Side-chain swaps in a minibinder against an Alkalibacterium oxidoreductase

The starting design was a helical minibinder of 79 residues, modelled with its third helix lying against an NAD-binding Rossmann-fold oxidoreductase from Alkalibacterium. All structures and binding effects here were computed, not measured, and may be mistaken.

Target sequence, possibly a single domain of the enzyme: MCKIKWAIIGSGDAAHQFASQFEDAHAELTGVASTTLQKAFEFSTRFNIKKAYGTYEELAIDPEIDILYIAPTNHSHYTNMLMALNAGKHVFYENSIALNNQQLDEVLTLAQKKNLLVAETMTIHDLLLYKDLTEETETGQDGDHSKALAYEINSITHTLLTEKDFTSRCHHRSQ

Starting binder sequence: SKEEEEEEIYEELFIFLRRQMISILRKLLENGKVDPEVESKLKEFLKKFEKAKTLEEAFIFMRQFLIFVLSANVEEENQ

The two are predicted to dock like this:
């Protein structure tokens, strides 16, 4: 089986939780970037990650990486997501409330244009917002980020429902 | 109390998240014509959510499920 190669933008608490929970037979955690090489190297040593970068941009352009997990950083999610998408990387990001409607629309439009996937994980706070807005808006207007989890899961899982042989394609590439 | 209110909210979120994920997984297994490896993985996640007892556990399983799903979709696209 070939492995999908993930890397992490950021080295804070959310990045630590993501790396500690990263478990999949078909995916590996290959790289990490922080604001300094020293921080990235310390993180990489802790989680046995092959590649450490002292800038986000260096990691983003690494051709080995398929998917970037974007943790909260000192840069905006919008900036980091655009950087990742412009470098041809799929995006998995944390903290839906970091983006306004226009930023989210722009990011999703760019992802669609480049045929790249964008998925969000949620914090407990985001889940609270999602639940409250879903219960309050079942009959009316929605908040811009309130549908993020449902949209992501429905969009991604639709492909699984319609593709009978998606995992067999990987064998040809990895061999 | 403030502590009691927070615990109530966390319990409501746990029930909500667990129910949503079980529903999604059952729909995937019911409707899916997926290969056996994907089906086995979906059943594994379904068991994890059925056995989950806290919001923290459900949250971890949700993130692991999303990692699996996104990786699988990227693998499809790379073909």
């Amino acid at each position: 089986m070939c492995k999908i190669k993930w890397a992490i933008i950021g080295s804070g608490d959310a990045a630590h939780q993501f790396a500690s929970q990263f478990e999949d037979a078909h995916a590996e955690l290959t790289g990490v970037a922080s604001t300094t090489l020293q921080k990235a190297f310390e993180f990489s040593t802790r989680f046995n990650i092959k590649k450490a970068y002292g800038t986000y941009e260096e990691l983003a352009i690494d051709p080995e990486i398929d998917i970037l997990y974007i943790a909260p950083t000192n840069h905006s999610h919008y900036t980091n997501m655009l950087m990742a998408l412009n470098a041809g990387k799929h995006v998995f990001y944390e903290n839906s409330i970091a983006l306004n409607n226009q930023q989210l629309d722009e990011v999703l439009t760019l992802a669609q244009k480049k045929n790249l996937l964008v998925a969000e994980t949620m914090t407990i706070h985001d889940l609270l917002l999602y639940k409250d807005l879903t219960e309050e808006t079942e009959t009316g207007q929605d908040g811009d980020h309130s549908k993020a989890l449902a949209y992501e899961i429905n969009s991604i899982t639709h492909t699984l429902l319609t593709e009978k042989d998606f995992t067999s394609r990987c064998h040809h590439r990895s061999q | 109390s403030k502590e009691e209110e927070e615990e109530e909210i966390y319990e409501e979120l746990f029930i909500f998240l667990r129910r949503q994920m079980i529903s999604i997984l059952r729909k995937l297994l019911e409707n899916g014509k997926v290969d056996p490896e994907v089906e086995s993985k979906l059943k594994e996640f379904l068991k994890k959510f059925e056995k989950a007892k806290t919001l923290e556990e459900a949250f971890i399983f949700m993130r692991q499920f999303l990692i699996f799903v996104l990786s699988a979709n990227v693998e499809e696209e790379n073909q």

On helix 3, binder I67, L70 and V74 covered a largely hydrophobic target surface that included I4, W6, F18, F22 and F92. Binder F59 lay against target I124 and L127, and binder R63 formed a salt bridge with target E94. Helices 1 and 2 made sparser contacts. Each variant was built on and compared with the best design so far, called the template. All swaps were in the binder.

Variant 1 carried M21S and I67K and was inferior by the score. No reliable pose emerged. M21 on helix 1 had only grazed target I153, whereas binder I67 had nestled among target W6, F18 and F22. Placing a charge among those aromatic rings was the likelier cost, although the swaps were not separated.

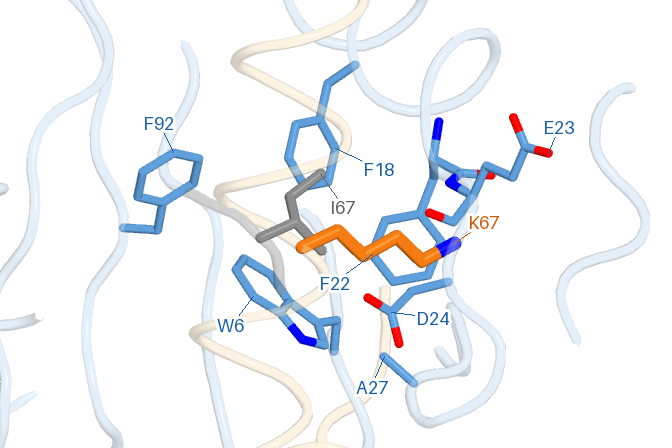
I67K overlaid on the earlier pose near target W6, F18 and F22, with the old side chain gray, the new one orange and target residues blue. These views use one predicted model apiece and draw its polar contacts as dashes; the text follows the consensus of the predictions, so the two can differ.

Variant 2 combined F16L with R63L, and computed binding went down sharply. The complex could not be modelled with confidence. F16 on helix 1 had no consistent target contact in the template, but leucine at 63 could not replace the salt bridge to target E94 and may have left that carboxylate without a partner.

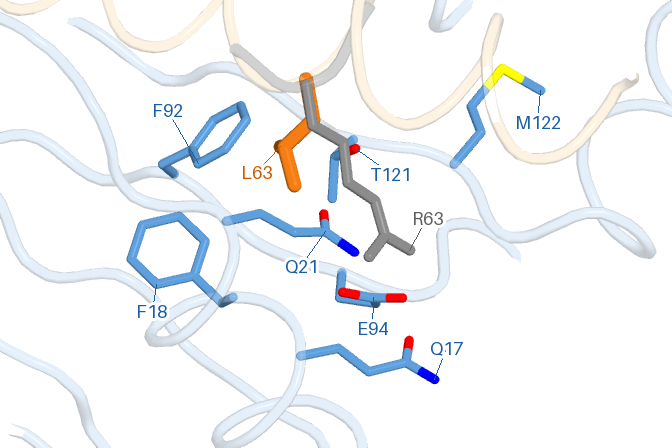
R63L overlaid on the earlier pose near target F92, E94 and T121.

In variant 3, R63M and E75L were predicted to weaken binding. Placement was again uncertain. Methionine kept much of arginine's length but none of the charge that suited target E94. Near the end of helix 3, E75 had rested on target I4 and C170, and its replacement could also have contributed.

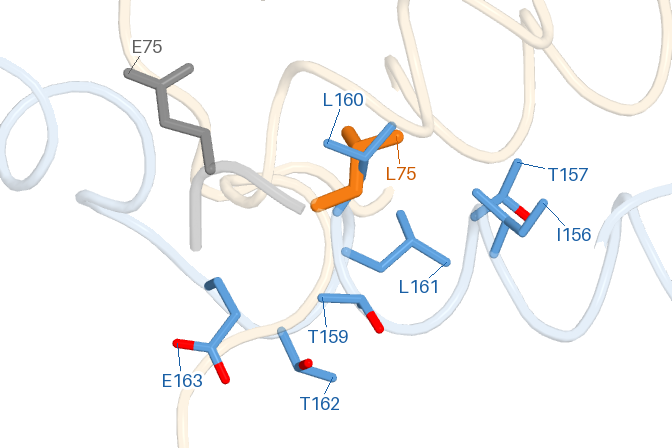
E75L overlaid on the earlier pose, with target I156, T159 and L160.

Variant 4, with E12Y and F16Y, was inferior by the score. Neither helix 1 position had touched the target consistently, and the variant gave no dependable pose, so the contacts did not explain the result.

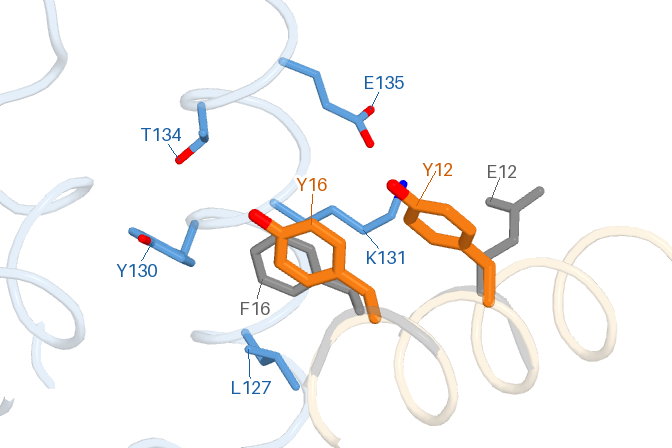
E12Y and F16Y overlaid on the earlier pose, with target L127, Y130 and K131.

R63Y and Q64N, in variant 5, were predicted to weaken binding greatly. No pose could be trusted. Tyrosine removed the positive charge facing target E94, and asparagine, one carbon shorter than glutamine, may have been unable to keep the hydrogen bond from Q64 to the backbone of target Q21.

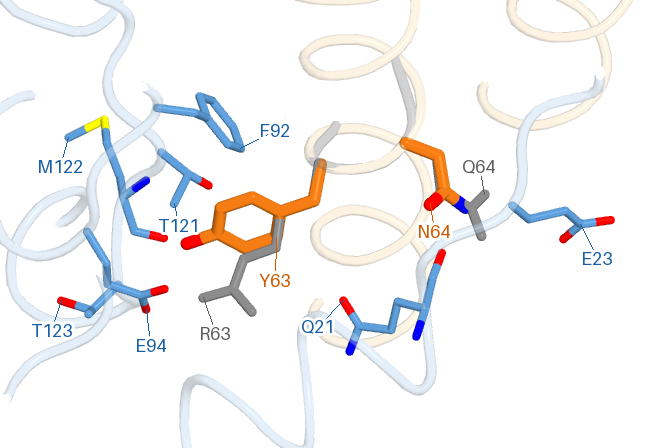
R63Y and Q64N overlaid on the earlier pose near target Q21, F92 and E94.

Variant 6 introduced K41N and A72M, and computed binding fell steeply. Its placement was unresolved. K41 on helix 2 had only brushed target D24, while A72 on helix 3 had sat against target F166. Methionine may have been too large for a spot occupied by a methyl group.

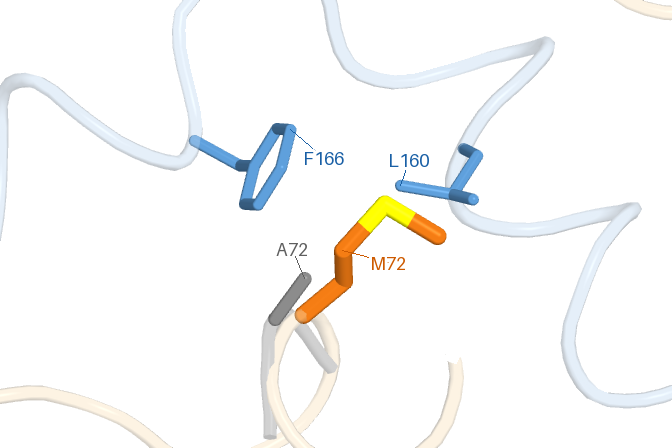
A72M overlaid on the earlier pose beside target L160 and F166.

With K41G and E75R, variant 7 was far inferior by the score. It too lacked a credible pose. Glycine tends to destabilize helices and could have loosened helix 2, while arginine reversed the charge of a side chain lying on target I4 and C170. Either change could have been responsible.

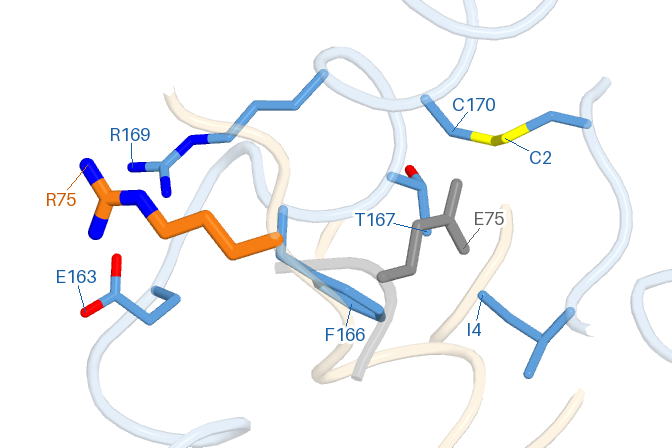
E75R overlaid on the earlier pose near target I4, R169 and C170.

Variant 8 paired Y10M with N78K, and computed binding went up. On helix 1, Y10 had lain against target I124, whereas the more flexible methionine met target L128. At the end of helix 3, N78 had scarcely reached target I4 and D66, but lysine supplied the length and charge for a salt bridge with D66. Binder E6, L13 and V34 also gained contacts with target L128, H145 and T167, respectively, suggesting a broader fit. Both swaps entered the template, with their separate contributions unknown.

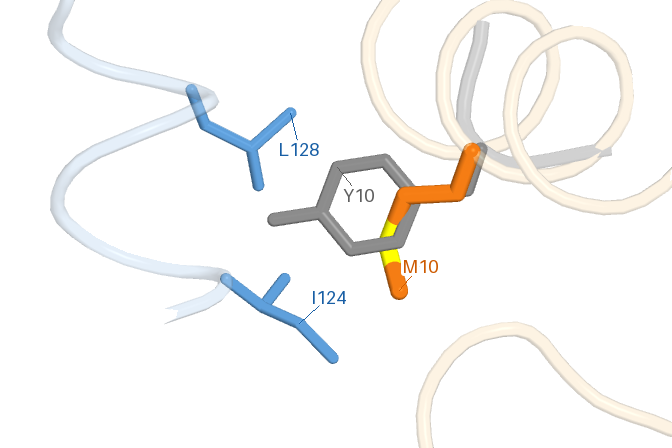
Y10M near target I124 and L128, with the earlier binder overlaid on the new pose.

In variant 9, I9T and L70V left computed binding about level. I9 on helix 1 had packed against target H145, while threonine only skimmed target L128. The shorter valine at 70 retained target W6, F92 and L117 but lost target I67. Binder M21 and I24 gained contact with target I153 as E6 and L13 lost contacts, so the changes may have cancelled. The template was kept.

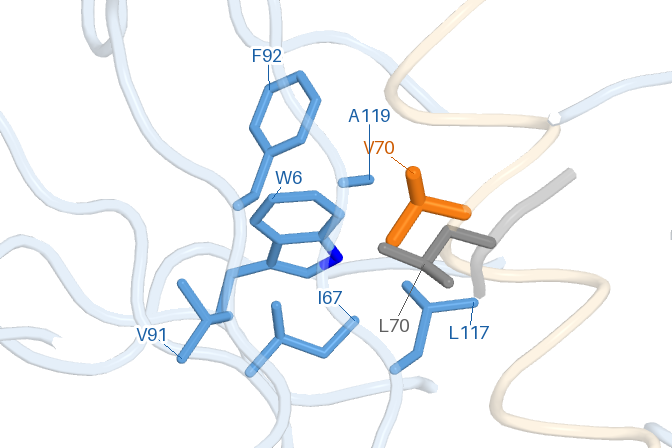
L70V among target W6, I67, F92 and L117.

Variant 10, carrying D35V and R63K, was superior by the score. In the loop before helix 2, D35 had made only glancing contact with target H171, whereas valine packed against target T167, which binder V34 ceased to touch. K63 preserved the salt bridge to target E94 and also lay against target F92. Binder I9 gained target L128, and F65 and V69 gained target L161. Set beside the leucine, methionine and tyrosine variants, this suggested that positive charge mattered at 63, though it did not show that lysine itself outperformed arginine. Both swaps were carried forward.

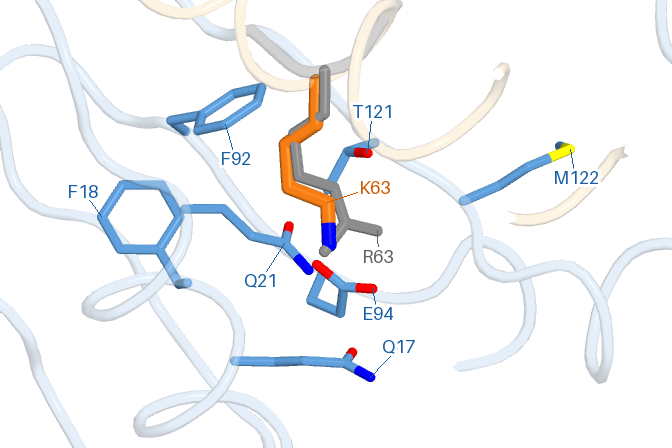
R63K beside target F18, F92 and E94.

E5M and Q79D together formed variant 11, for which computed binding dropped markedly. Position 5 on helix 1 had no stable target contact before or after. The terminal Q79 had lightly touched target C170 and R173, while aspartate held no contact, and binder I9 lost target L128. These small differences did not account for so large a decline.

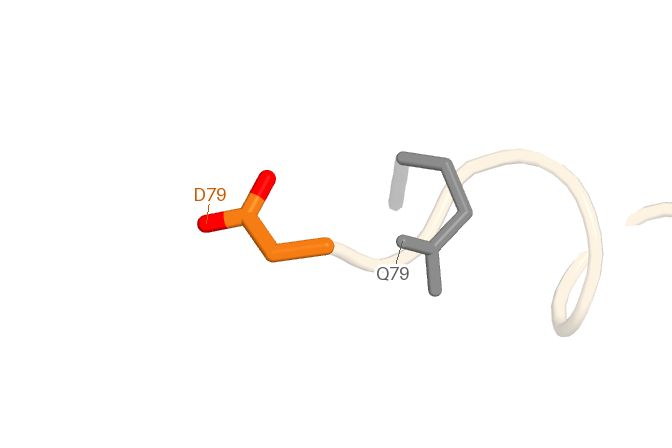
Q79D with the earlier binder overlaid on the new pose and no target residue close enough to draw.

Variant 12 carried E56V and A72Y and was predicted to weaken binding substantially. Position 56 on helix 3 touched target I124 as either residue. Tyrosine at 72 kept target F166 and added L160, but binder F65 and V69 lost target L161, and I9 lost target L128. As with A72M, extra bulk may have disturbed the seating of helix 3, although neither swap was tested alone.

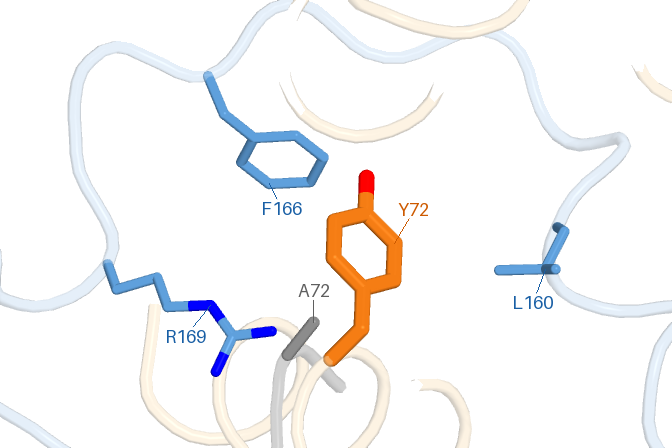
A72Y beside target L160, F166 and R169.

Variant 13, with I67L and E77Q, was about equal by the score. Leucine kept the contacts with target W6, F18 and F22 and also reached D24, consistent with a site that accepted aliphatic side chains of this size. Near the end of helix 3, E77 had formed a salt bridge with target K164, which neutral glutamine exchanged for packing on target L117. Neither swap was retained.

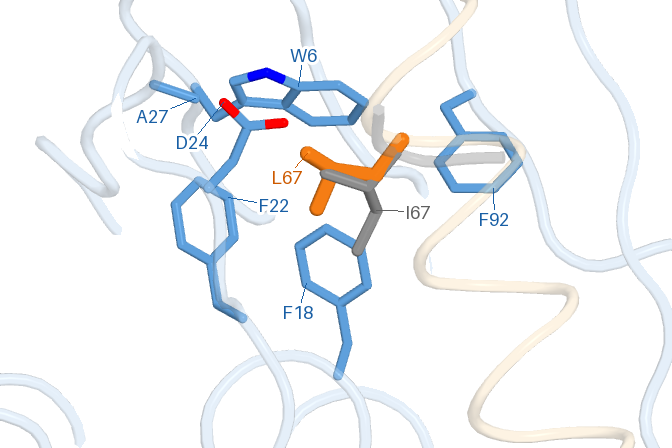
I67L among target W6, F18, F22 and D24.

In variant 14, the helix 3 swaps S71T and N73L were predicted to strengthen binding. Threonine kept serine's hydrogen bond to target W6 and its contact with I4, and also reached target H26 and A27, plausibly through its extra methyl group. N73 had touched target L117 and K164 and hydrogen-bonded to the backbone of L160. Leucine gave up that bond and lay against L117 and R169, a reasonable setting for a nonpolar side chain. Binder E75 gained packing and a hydrogen bond with target H26, and E76 met target R169. The pair joined the template despite the loss of the target L161 contacts and the salt bridge from E77 to target K164.

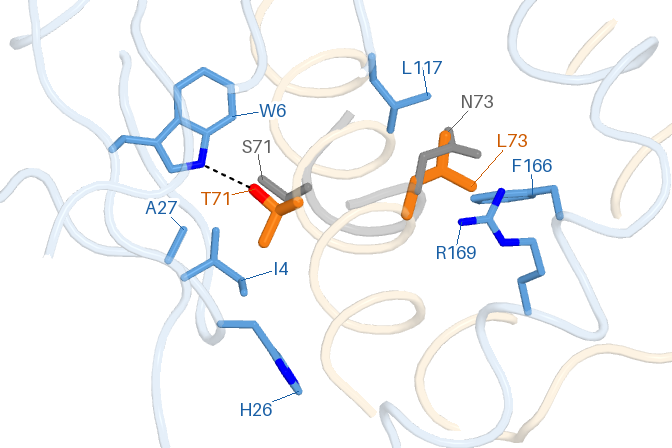
S71T and N73L near target W6, H26, A27, L117 and R169.

Variant 15 introduced K41E and M62K, and computed binding was essentially unchanged. Position 41 had no regular target contact with either charge. M62 on helix 3 had packed against target I156, whereas lysine just grazed target T121, and binder L17 lost target L149. Those contacts appeared dispensable in this setting, and the template stayed as it was.

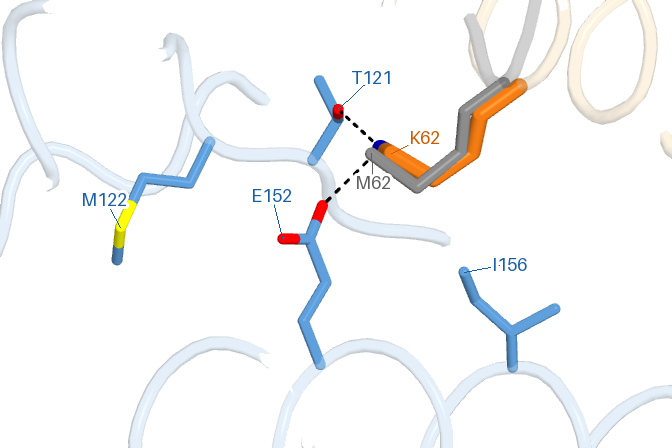
M62K near target T121, E152 and I156.

Variant 16 combined F16H and Q64F and was inferior by the score. In this template, F16 lay on a hydrophobic patch of target L149, A150 and I153, with which the smaller, more polar histidine kept no lasting contact. Phenylalanine at 64 touched target Q21 but could not donate glutamine's hydrogen bond to its backbone. Either loss could have explained the outcome.

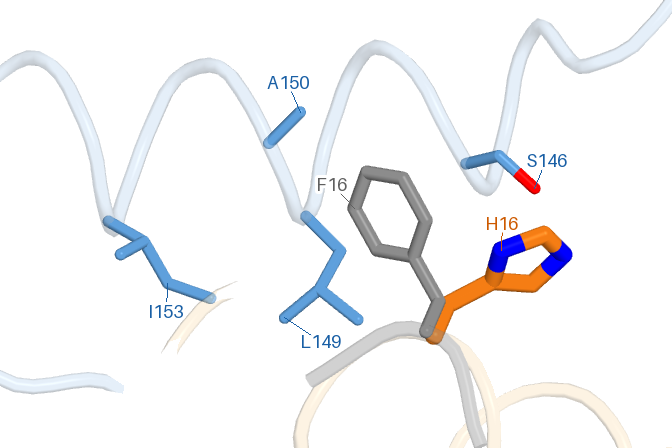
F16H near target L149, A150 and I153.

The best design overall was variant 14, which carried Y10M, D35V, R63K, S71T, N73L and N78K. It was far superior to the starting design by the score, and its interface was predicted with confidence.

Final binder sequence: SKEEEEEEIMEELFIFLRRQMISILRKLLENGKVVPEVESKLKEFLKKFEKAKTLEEAFIFMKQFLIFVLTALVEEEKQ

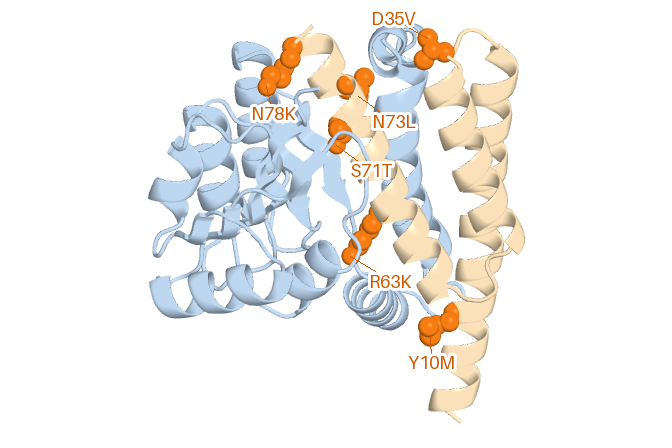
The whole final complex, with the target pale blue, the binder pale orange and side chains that differ from the start as orange spheres.

Against this target, the predictions favored a hydrophobic face on helix 3, with isoleucine or leucine at binder position 67 for target W6, F18 and F22, leucine or valine at 70, and L73 and V74 over target L117 and I4. Binder F59 covered target I124 and L127, while M10, L13 and F16 extended the nonpolar surface to target L128, L149 and I153, and V35 added a loop contact. The favored polar partners were a positive residue at 63 for target E94, lysine at 78 for target D66, glutamine at 64 for the backbone of target Q21, threonine at 71 for target W6, and glutamate at 75 for target H26 and R173.

The predictions disfavored variants with an uncharged residue at 63, lysine at 67, a bulky residue at 72, aspartate at 79, or the replacements tried for F16, Q64 and E75. Because every variant carried two swaps, these preferences remained inferences, best supported where several variants agreed, as at position 63.